The site on this BON domain-containing protein poses a problem of mixed chemistry. Its strands expose arginines and glutamates close together, alongside valine, methionine and tyrosine, so an antibody Fv must accommodate both signs of charge while covering nonpolar surface.

Target sequence: MRYEIRVEGHLSETLAKAFPELSRVEMSGQTVLYGPVVDEAHLYGLLARCQSLGLRVVEMRRLPE

Starting Fv: VH: QVQLVQSGAEVKKPGASVKVSCKASGYTFTDYDINWMRQAPGQGLEWMGWILTYSGNTKYADKFQGRVTFTLDTSISTAYMELSRLRSDDTAVYYCARQVSPIYGFDYWGQGTLVTVSS VL: DVVMTQSPLSLPVTLGQPASISCRSSQSLADNKGTSFLHWYLQKPGQSPQLLIYKASERASGVPDRFSGSGSGTDFTLKISRVEAEDVGVYYCMQNFNGLPTFGQGTKLEIK

Predicted starting complex, target first:
Amino acid sequence: MRYEIRVEGHLSETLAKAFPELSRVEMSGQTVLYGPVVDEAHLYGLLARCQSLGLRVVEMRRLPE
Amino acid sequence: QVQLVQSGAEVKKPGASVKVSCKASGYTFTDYDINWMRQAPGQGLEWMGWILTYSGNTKYADKFQGRVTFTLDTSISTAYMELSRLRSDDTAVYYCARQVSPIYGFDYWGQGTLVTVSS
Amino acid sequence: DVVMTQSPLSLPVTLGQPASISCRSSQSLADNKGTSFLHWYLQKPGQSPQLLIYKASERASGVPDRFSGSGSGTDFTLKISRVEAEDVGVYYCMQNFNGLPTFGQGTKLEIK
Repeated sequence: MRYEIRVEGHLSETLAKAFPELSRVEMSGQTVLYGPVVDEAHLYGLLARCQSLGLRVVEMRRLPE
Repeated sequence: QVQLVQSGAEVKKPGASVKVSCKASGYTFTDYDINWMRQAPGQGLEWMGWILTYSGNTKYADKFQGRVTFTLDTSISTAYMELSRLRSDDTAVYYCARQVSPIYGFDYWGQGTLVTVSS
Repeated sequence: DVVMTQSPLSLPVTLGQPASISCRSSQSLADNKGTSFLHWYLQKPGQSPQLLIYKASERASGVPDRFSGSGSGTDFTLKISRVEAEDVGVYYCMQNFNGLPTFGQGTKLEIK
């Protein structure tokens, strides 16, 4: 499965290292994290990681394979 | 069958406004964002901006900021582009195109809408 | 603004021969994993643009394998291994790095 997780603001290099399995790009004052997600537990883990780091998730979208 | 169908050609006078519609079918409208481009006669493609169909958030190219407005009617899977204070150099074919994600290109385009601005 | 520069702007080609189109960006289009946000479109005469290649090298659905894209960072190439009559039109590269898309000037491919 592939997902896109969009968070508000810029990720510092230190915070970006918390998502080594994902690609990232900054777009219009937001950071887009994207890539393969193994299963739903992995997805929930990514969202929990966002929350624990104080990241505001704006949008999450499943991407076509 | 994914399709984007735009409204018909328009002829306008300088100073008027135009509103172009882009009706989507064959997919879930709020899963893909809409970008607007234009192409003056004999010229290249120019990006005007995007609208995020889930949130309604917009981004306009600097050249069009203050003159263009994107809106949605998600109940009929339709995006709108309104360009105000038209000038003769706004004569162009206007396109909508969908984008699955900002990390992808524009995979389906509308047929284009010719807007002619003449005195 | 990221400036996209295509060359050549006019490309007459003999039917059945290869063609190559260059696209250069004023800054790197690569993300942290090296994926480049560079896409190629073909606009056939009288038609809307159609996506040929996305992310520099991935063919869009239904695009023949005679089309290939290569390059990374700032320098990109679209190749057609054997030009057919249906390949006539204007080719555009586009970047959407940082969410502010810009297009190259276009390359008009004609059969000579």

All structures and outcomes here are computed predictions, and none has been checked by experiment. Numbering runs sequentially along each chain. Binder residues are marked VH or VL, and unmarked residues belong to the target. The working design is the best so far, initially the starting Fv.

## Candidate 1

Does VL Asp31His compromise binding relative to the working design?

Yes, predicted binding suffers. VL Asp31, in CDR-L1, hydrogen-bonds to Tyr34, whereas the histidine variant has no reliable pose. A carboxylate probably suits the tyrosine hydroxyl better than an imidazole does.

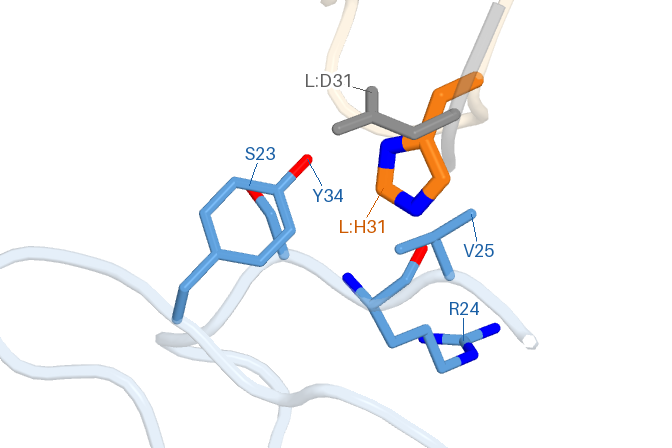
VL Asp31His is overlaid on the earlier pose near Ser23 and Tyr34, with the old side chain gray, the new orange and target residues blue. Dashes in these pictures mark polar contacts in a single prediction; some don't hold up in repeat predictions, and the text doesn't count them.

## Candidate 2

Does VL Asn32Asp + VL Lys33Thr + VL Phe37Trp enhance affinity?

No, predicted affinity is diminished. VL Asn32 and VL Lys33 originally hydrogen-bond to target backbone, while VL Phe37 lies against Val25, Met27 and Tyr34. The variant cannot be placed confidently, leaving the cause unresolved.

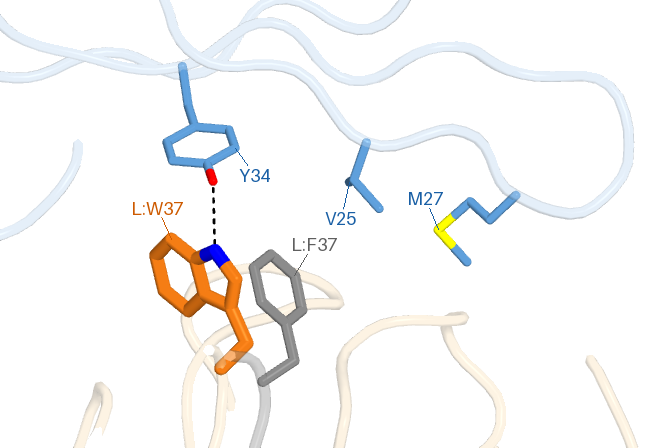
VL Phe37Trp is shown with Val25, Met27 and Tyr34.

## Candidate 3

Does VH Leu52Asp retain, exceed or fall short of the working design's binding?

It is predicted to exceed it and is carried forward. The CDR-H2 leucine only grazes Glu59, whereas aspartate forms a salt bridge with Arg61. That attraction apparently outweighs repulsion from nearby Glu59.

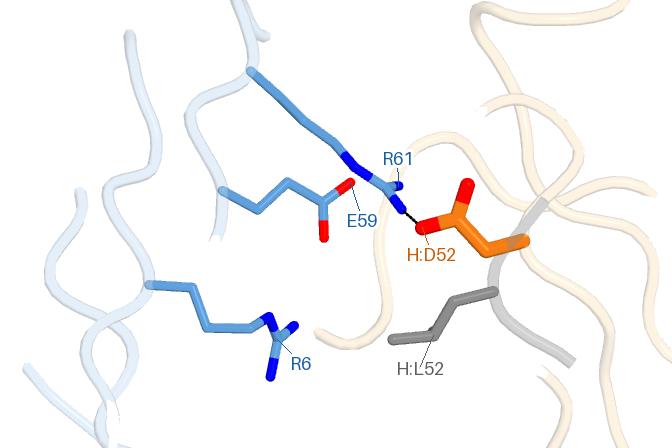
VH Leu52Asp is shown with Arg6, Glu59 and Arg61.

## Candidate 4

Is VL Asp31Glu + VL Phe37Leu going to bind worse?

No, it is expected to bind better, and both substitutions stay. The longer glutamate keeps the Tyr34 hydrogen bond and also reaches Ser23, while leucine gives up most of the ring's packing. Elsewhere, VH Asp33 and VH Asp52 gain salt bridges to Arg6, suggesting a shift in fit that repays the lost nonpolar contact.

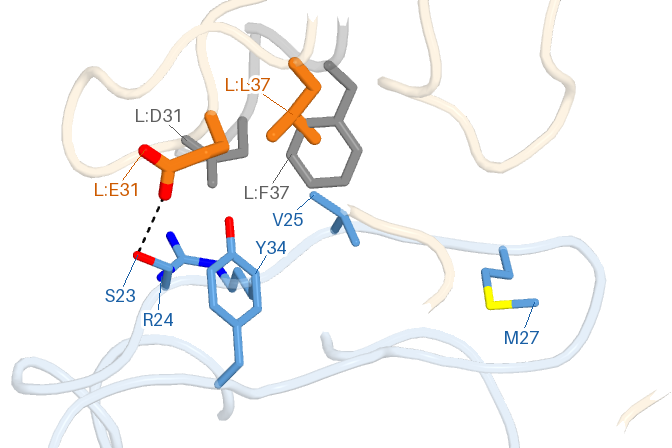
VL Asp31Glu + VL Phe37Leu is shown with Ser23, Val25, Met27 and Tyr34.

## Candidate 5

Does VH Tyr54Arg + VL Glu31Asn + VL Asn98Arg compromise binding?

Yes, the predicted loss is large. Beforehand, VH Tyr54 rests on Glu59, VL Glu31 bonds to Ser23 and Tyr34, and VL Asn98 skims Glu26 and Met27. No dependable pose emerges afterward. So much added positive charge may suit this arginine-bearing face poorly.

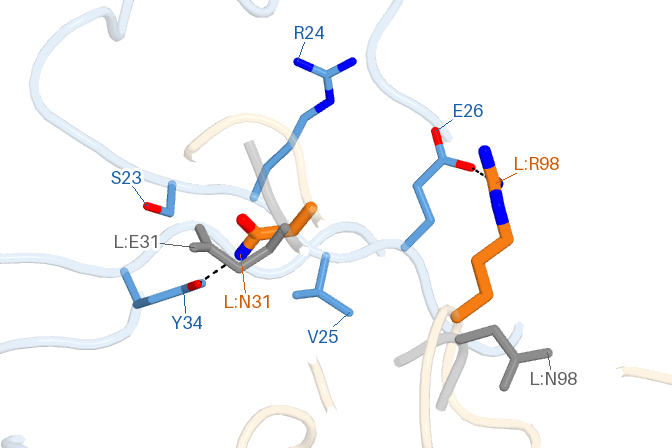
VL Glu31Asn + VL Asn98Arg is shown with Ser23, Glu26 and Tyr34.

## Candidate 6

Does VH Asp31Gln + VH Pro102Phe + VL Lys33Leu show enhanced affinity?

No, computed affinity drops. Glutamine turns a marginal Arg61 contact into a backbone hydrogen bond, and phenylalanine adds Val25 and Val32 to the CDR-H3 proline's contacts. However, leucine drops the lysine's bond to the Pro20 backbone, and VL Glu31 loses its Tyr34 bond. Extra packing does not guarantee a better fit.

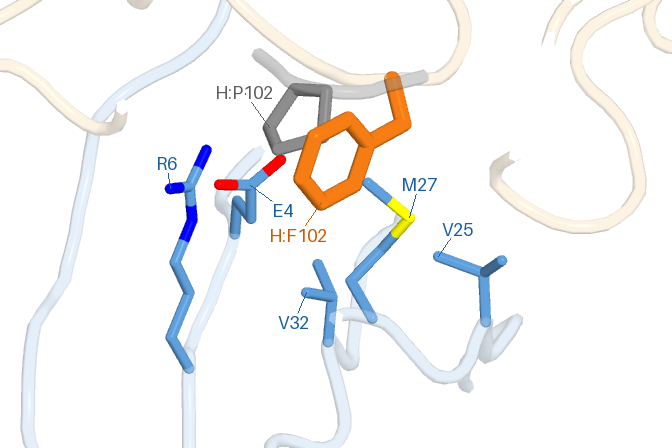
VH Pro102Phe is shown with Arg6, Val25, Met27 and Val32.

## Candidate 7

Does VH Tyr54Phe + VL Glu31Asp match, surpass or trail the working design?

It roughly matches it in predicted binding and is not adopted. Phenylalanine rests on Glu59 as tyrosine does, suggesting that the hydroxyl is dispensable. The shorter aspartate still bonds to Tyr34 but loses Ser23.

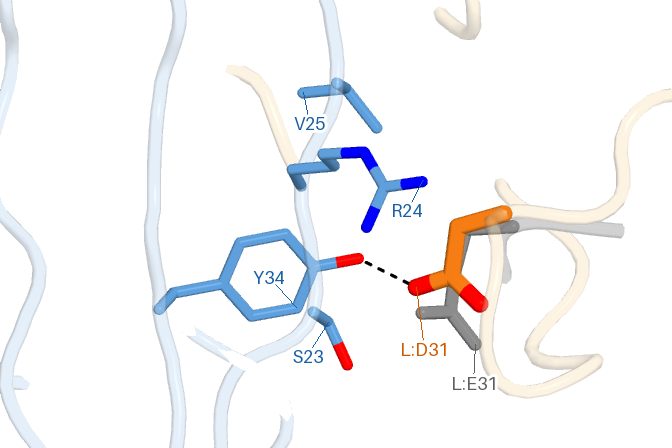
VL Glu31Asp is shown with Ser23 and Tyr34.

## Candidate 8

Will VH Tyr54His + VH Val100Lys bind the target worse?

Yes, worse binding is predicted. Histidine adds a hydrogen bond to Glu59. Lysine keeps the valine's contact with Pro64 but loses its backbone hydrogen bond to Arg61, which may be the more valuable bond because it helps position CDR-H3.

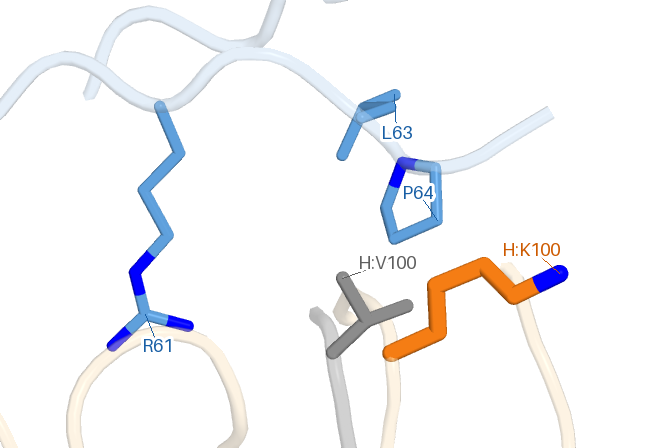
VH Val100Lys is shown with Arg61, Leu63 and Pro64.

## Candidate 9

Does VL Glu31Asp + VL Asn32Asp weaken binding?

Yes, modelled binding weakens. VL Asp32 gains a salt bridge with Arg24 but forfeits the asparagine's bonds to the Leu22 and Arg24 backbone, and VL Asp31 loses Ser23. Since VL Glu31Asp is tolerated in candidate 7, suspicion falls on losing the amide, which can donate hydrogen bonds as a carboxylate cannot.

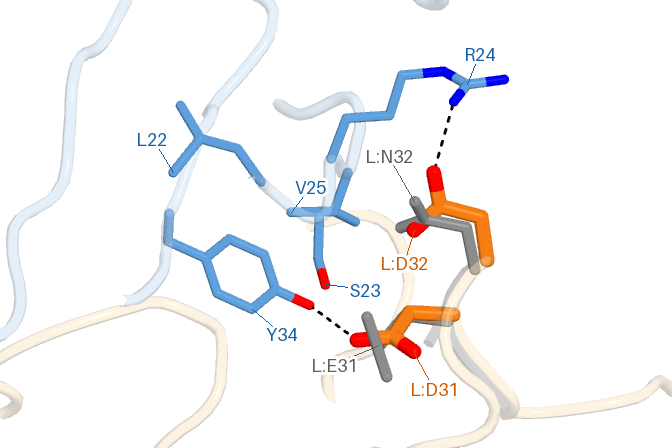
VL Glu31Asp + VL Asn32Asp is shown with Leu22, Ser23, Arg24 and Tyr34.

## Candidate 10

Does VH Tyr54Phe + VH Ile103Pro + VL Asn98His enhance affinity?

Yes, predicted affinity is enhanced, and all three enter the working design. Phenylalanine stays on Glu59, proline keeps the isoleucine's Tyr34 contact but leaves Val25, and histidine finds no lasting partner. VH Val100 and VH Ser101 now meet Leu63, and VH Trp50 bonds to Ser28. Proline may stiffen CDR-H3 in a useful shape, though its effect is not isolated.

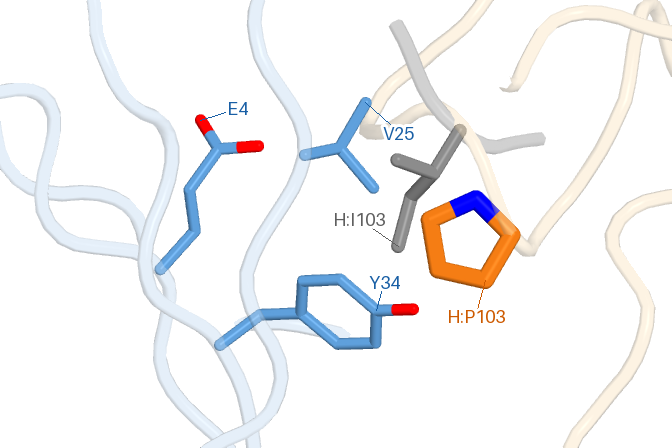
VH Ile103Pro is shown with Glu4, Val25 and Tyr34.

## Candidate 11

Does VH Thr30Ala + VL Asn96Ile + VL Phe97Tyr retain, exceed or fall short of the working design's binding?

It falls short in the prediction. The first two positions hardly engage the target before or after, and tyrosine preserves the ring contact with Val25. The losses appear indirect, as VH Trp50 loses its Ser28 bond and CDR-H3 loses some packing against Leu63 and Pro64.

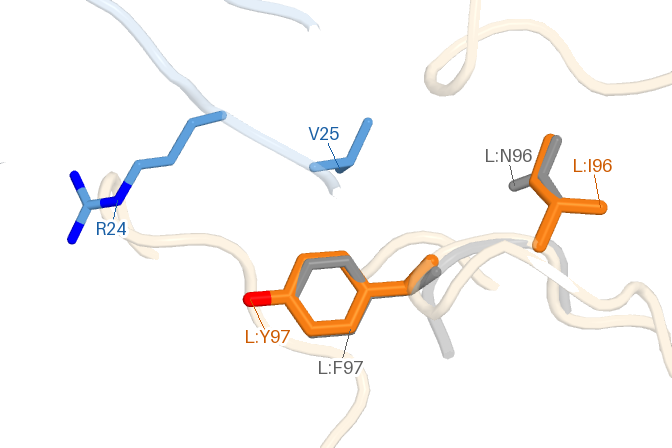
VL Asn96Ile + VL Phe97Tyr is shown with Arg24 and Val25.

## Candidate 12

Is VH Pro102Ile going to bind worse?

Yes, it is expected to. Isoleucine keeps Met27 but exchanges Val25 for Arg6, while VH Trp50 leaves Ser28 and VH Val100 leaves Leu63. Both side chains are nonpolar, so proline's compact shape and constrained backbone probably make the difference.

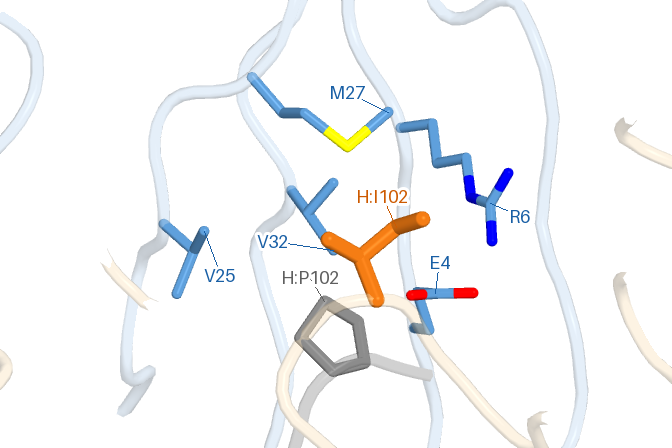
VH Pro102Ile is shown with Arg6, Val25 and Met27.

## Candidate 13

Does VH Pro102Arg + VL Leu37Thr + VL Phe97Met compromise binding?

Yes, predicted binding falls sharply. All three original residues touch Val25, the leucine only lightly. The variant has no trustworthy pose, but placing charged and polar groups over this nonpolar patch is plausibly costly.

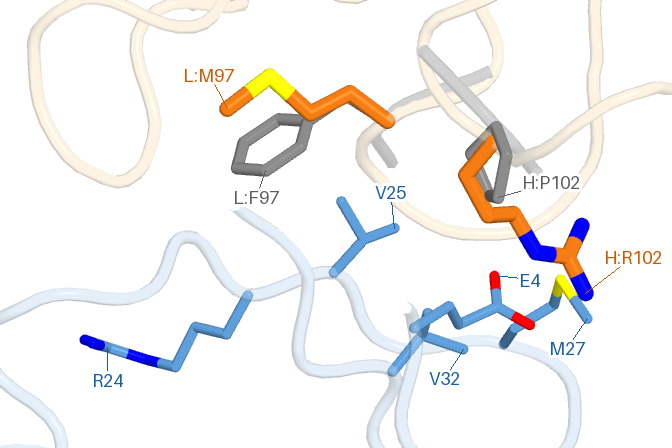
VH Pro102Arg + VL Phe97Met is overlaid on the earlier pose near Val25, Met27 and Val32.

## Candidate 14

Does VH Asn57Arg + VH Gln99Ile + VL Lys33Leu show enhanced affinity?

Yes, computed affinity rises, and all three are kept. Where asparagine only brushes Gln30, the long arginine lies against it, forms a salt bridge with Glu8 and bonds to the Ser28 backbone. Isoleucine, like glutamine, scarcely meets Arg61. Leucine keeps Leu22 and Ser23 but loses the Pro20 bond, and the VH Trp50–Ser28 and VL Glu31–Tyr34 bonds also disappear. The arginine's contacts may offset these losses, although no substitution is tested alone.

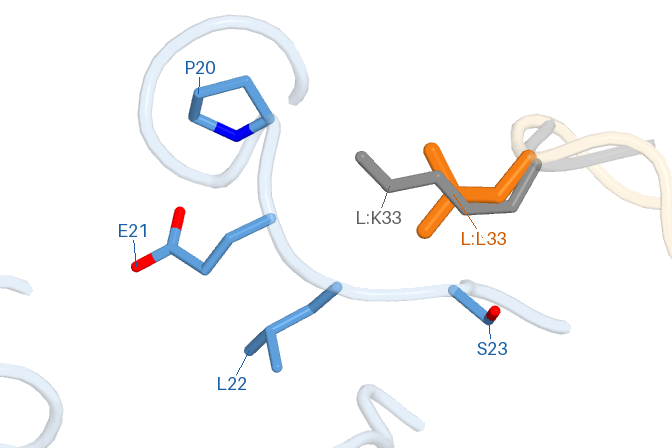
VL Lys33Leu is shown with Pro20, Glu21, Leu22 and Ser23.

## Candidate 15

Does VL Glu31Ile + VL Leu37Tyr match, surpass or trail the working design?

It trails far behind in predicted binding, with no credible pose. The isoleucine side chain cannot reproduce glutamate's hydrogen bond to Ser23, and tyrosine adds bulk where leucine just reaches Val25 and Tyr34. Either could be responsible.

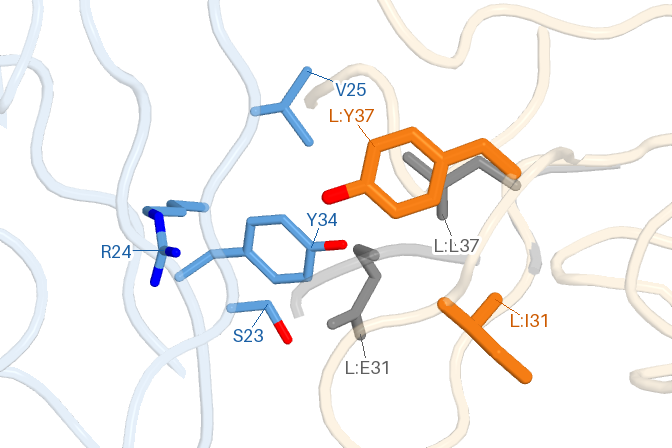
VL Glu31Ile + VL Leu37Tyr is overlaid on the earlier pose near Ser23, Val25 and Tyr34.

## Candidate 16

Will VH Pro102Asn + VL Leu37Phe + VL Gly99Ala bind worse?

Yes, it is predicted to bind far worse. VH Pro102 sits against Val25, VL Leu37 makes only glancing contact, and VL Gly99 has no steady partner. Without a reliable new pose the cause is uncertain, though candidate 12 points to losing the proline.

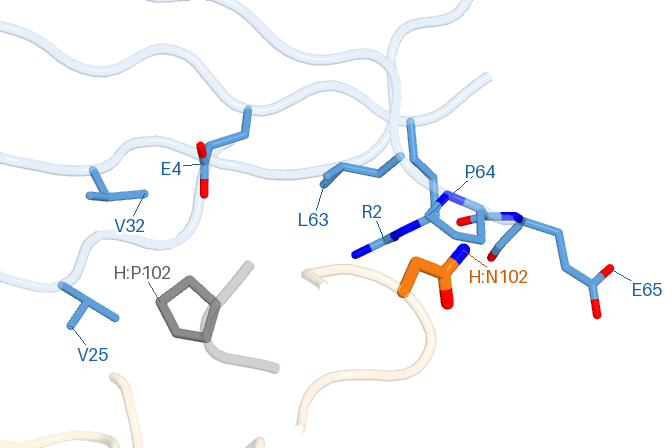
VH Pro102Asn is overlaid on the earlier pose near Glu4, Val25 and Val32.

## The resulting design

Candidate 14 is the best overall, combining its substitutions with those of candidates 3, 4 and 10. Its interface is confidently modelled, and its predicted binding is far better than the starting Fv's.

Final Fv: VH: QVQLVQSGAEVKKPGASVKVSCKASGYTFTDYDINWMRQAPGQGLEWMGWIDTFSGRTKYADKFQGRVTFTLDTSISTAYMELSRLRSDDTAVYYCARIVSPPYGFDYWGQGTLVTVSS VL: DVVMTQSPLSLPVTLGQPASISCRSSQSLAENLGTSLLHWYLQKPGQSPQLLIYKASERASGVPDRFSGSGSGTDFTLKISRVEAEDVGVYYCMQNFHGLPTFGQGTKLEIK

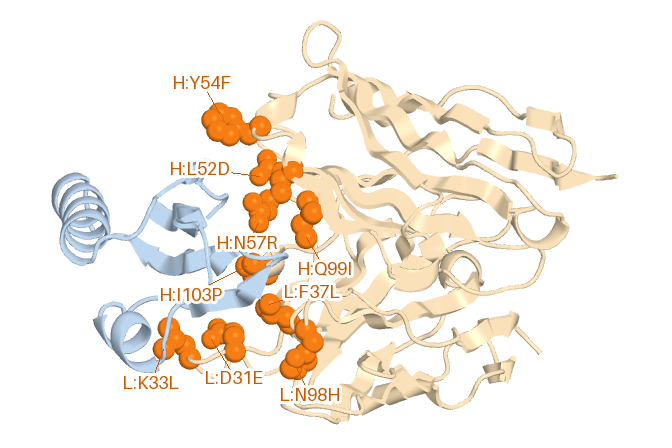
The final complex shows the target in pale blue and the binder in pale orange, with side chains changed from the start as orange spheres.

On the charged part of the site, the predictions favor carboxylates at VH 33 and VH 52 facing Arg6 and Arg61, and probably an arginine at VH 57 reaching Glu8. Over the nonpolar part, they favor a compact CDR-H3, with VH Pro102 on Val25 and, less certainly, VH Pro103 on Tyr34. VH Val100 and VH Tyr104 cover Leu63 and Pro64, while the rings of VH Trp50, VH Phe54 and VL Phe97 add packing. Along the Leu22–Arg24 stretch, they favor hydrogen bonding from an acid at VL 31 and an amide at VL 32.

The predictions argue against replacing VH Pro102 or removing the VL 31 carboxylate. On evidence from combined substitutions only, they also discourage tryptophan or tyrosine at VL 37, where leucine is sufficient, and giving up the backbone hydrogen bonds of VH Val100 or VL Asn32 for new side-chain contacts.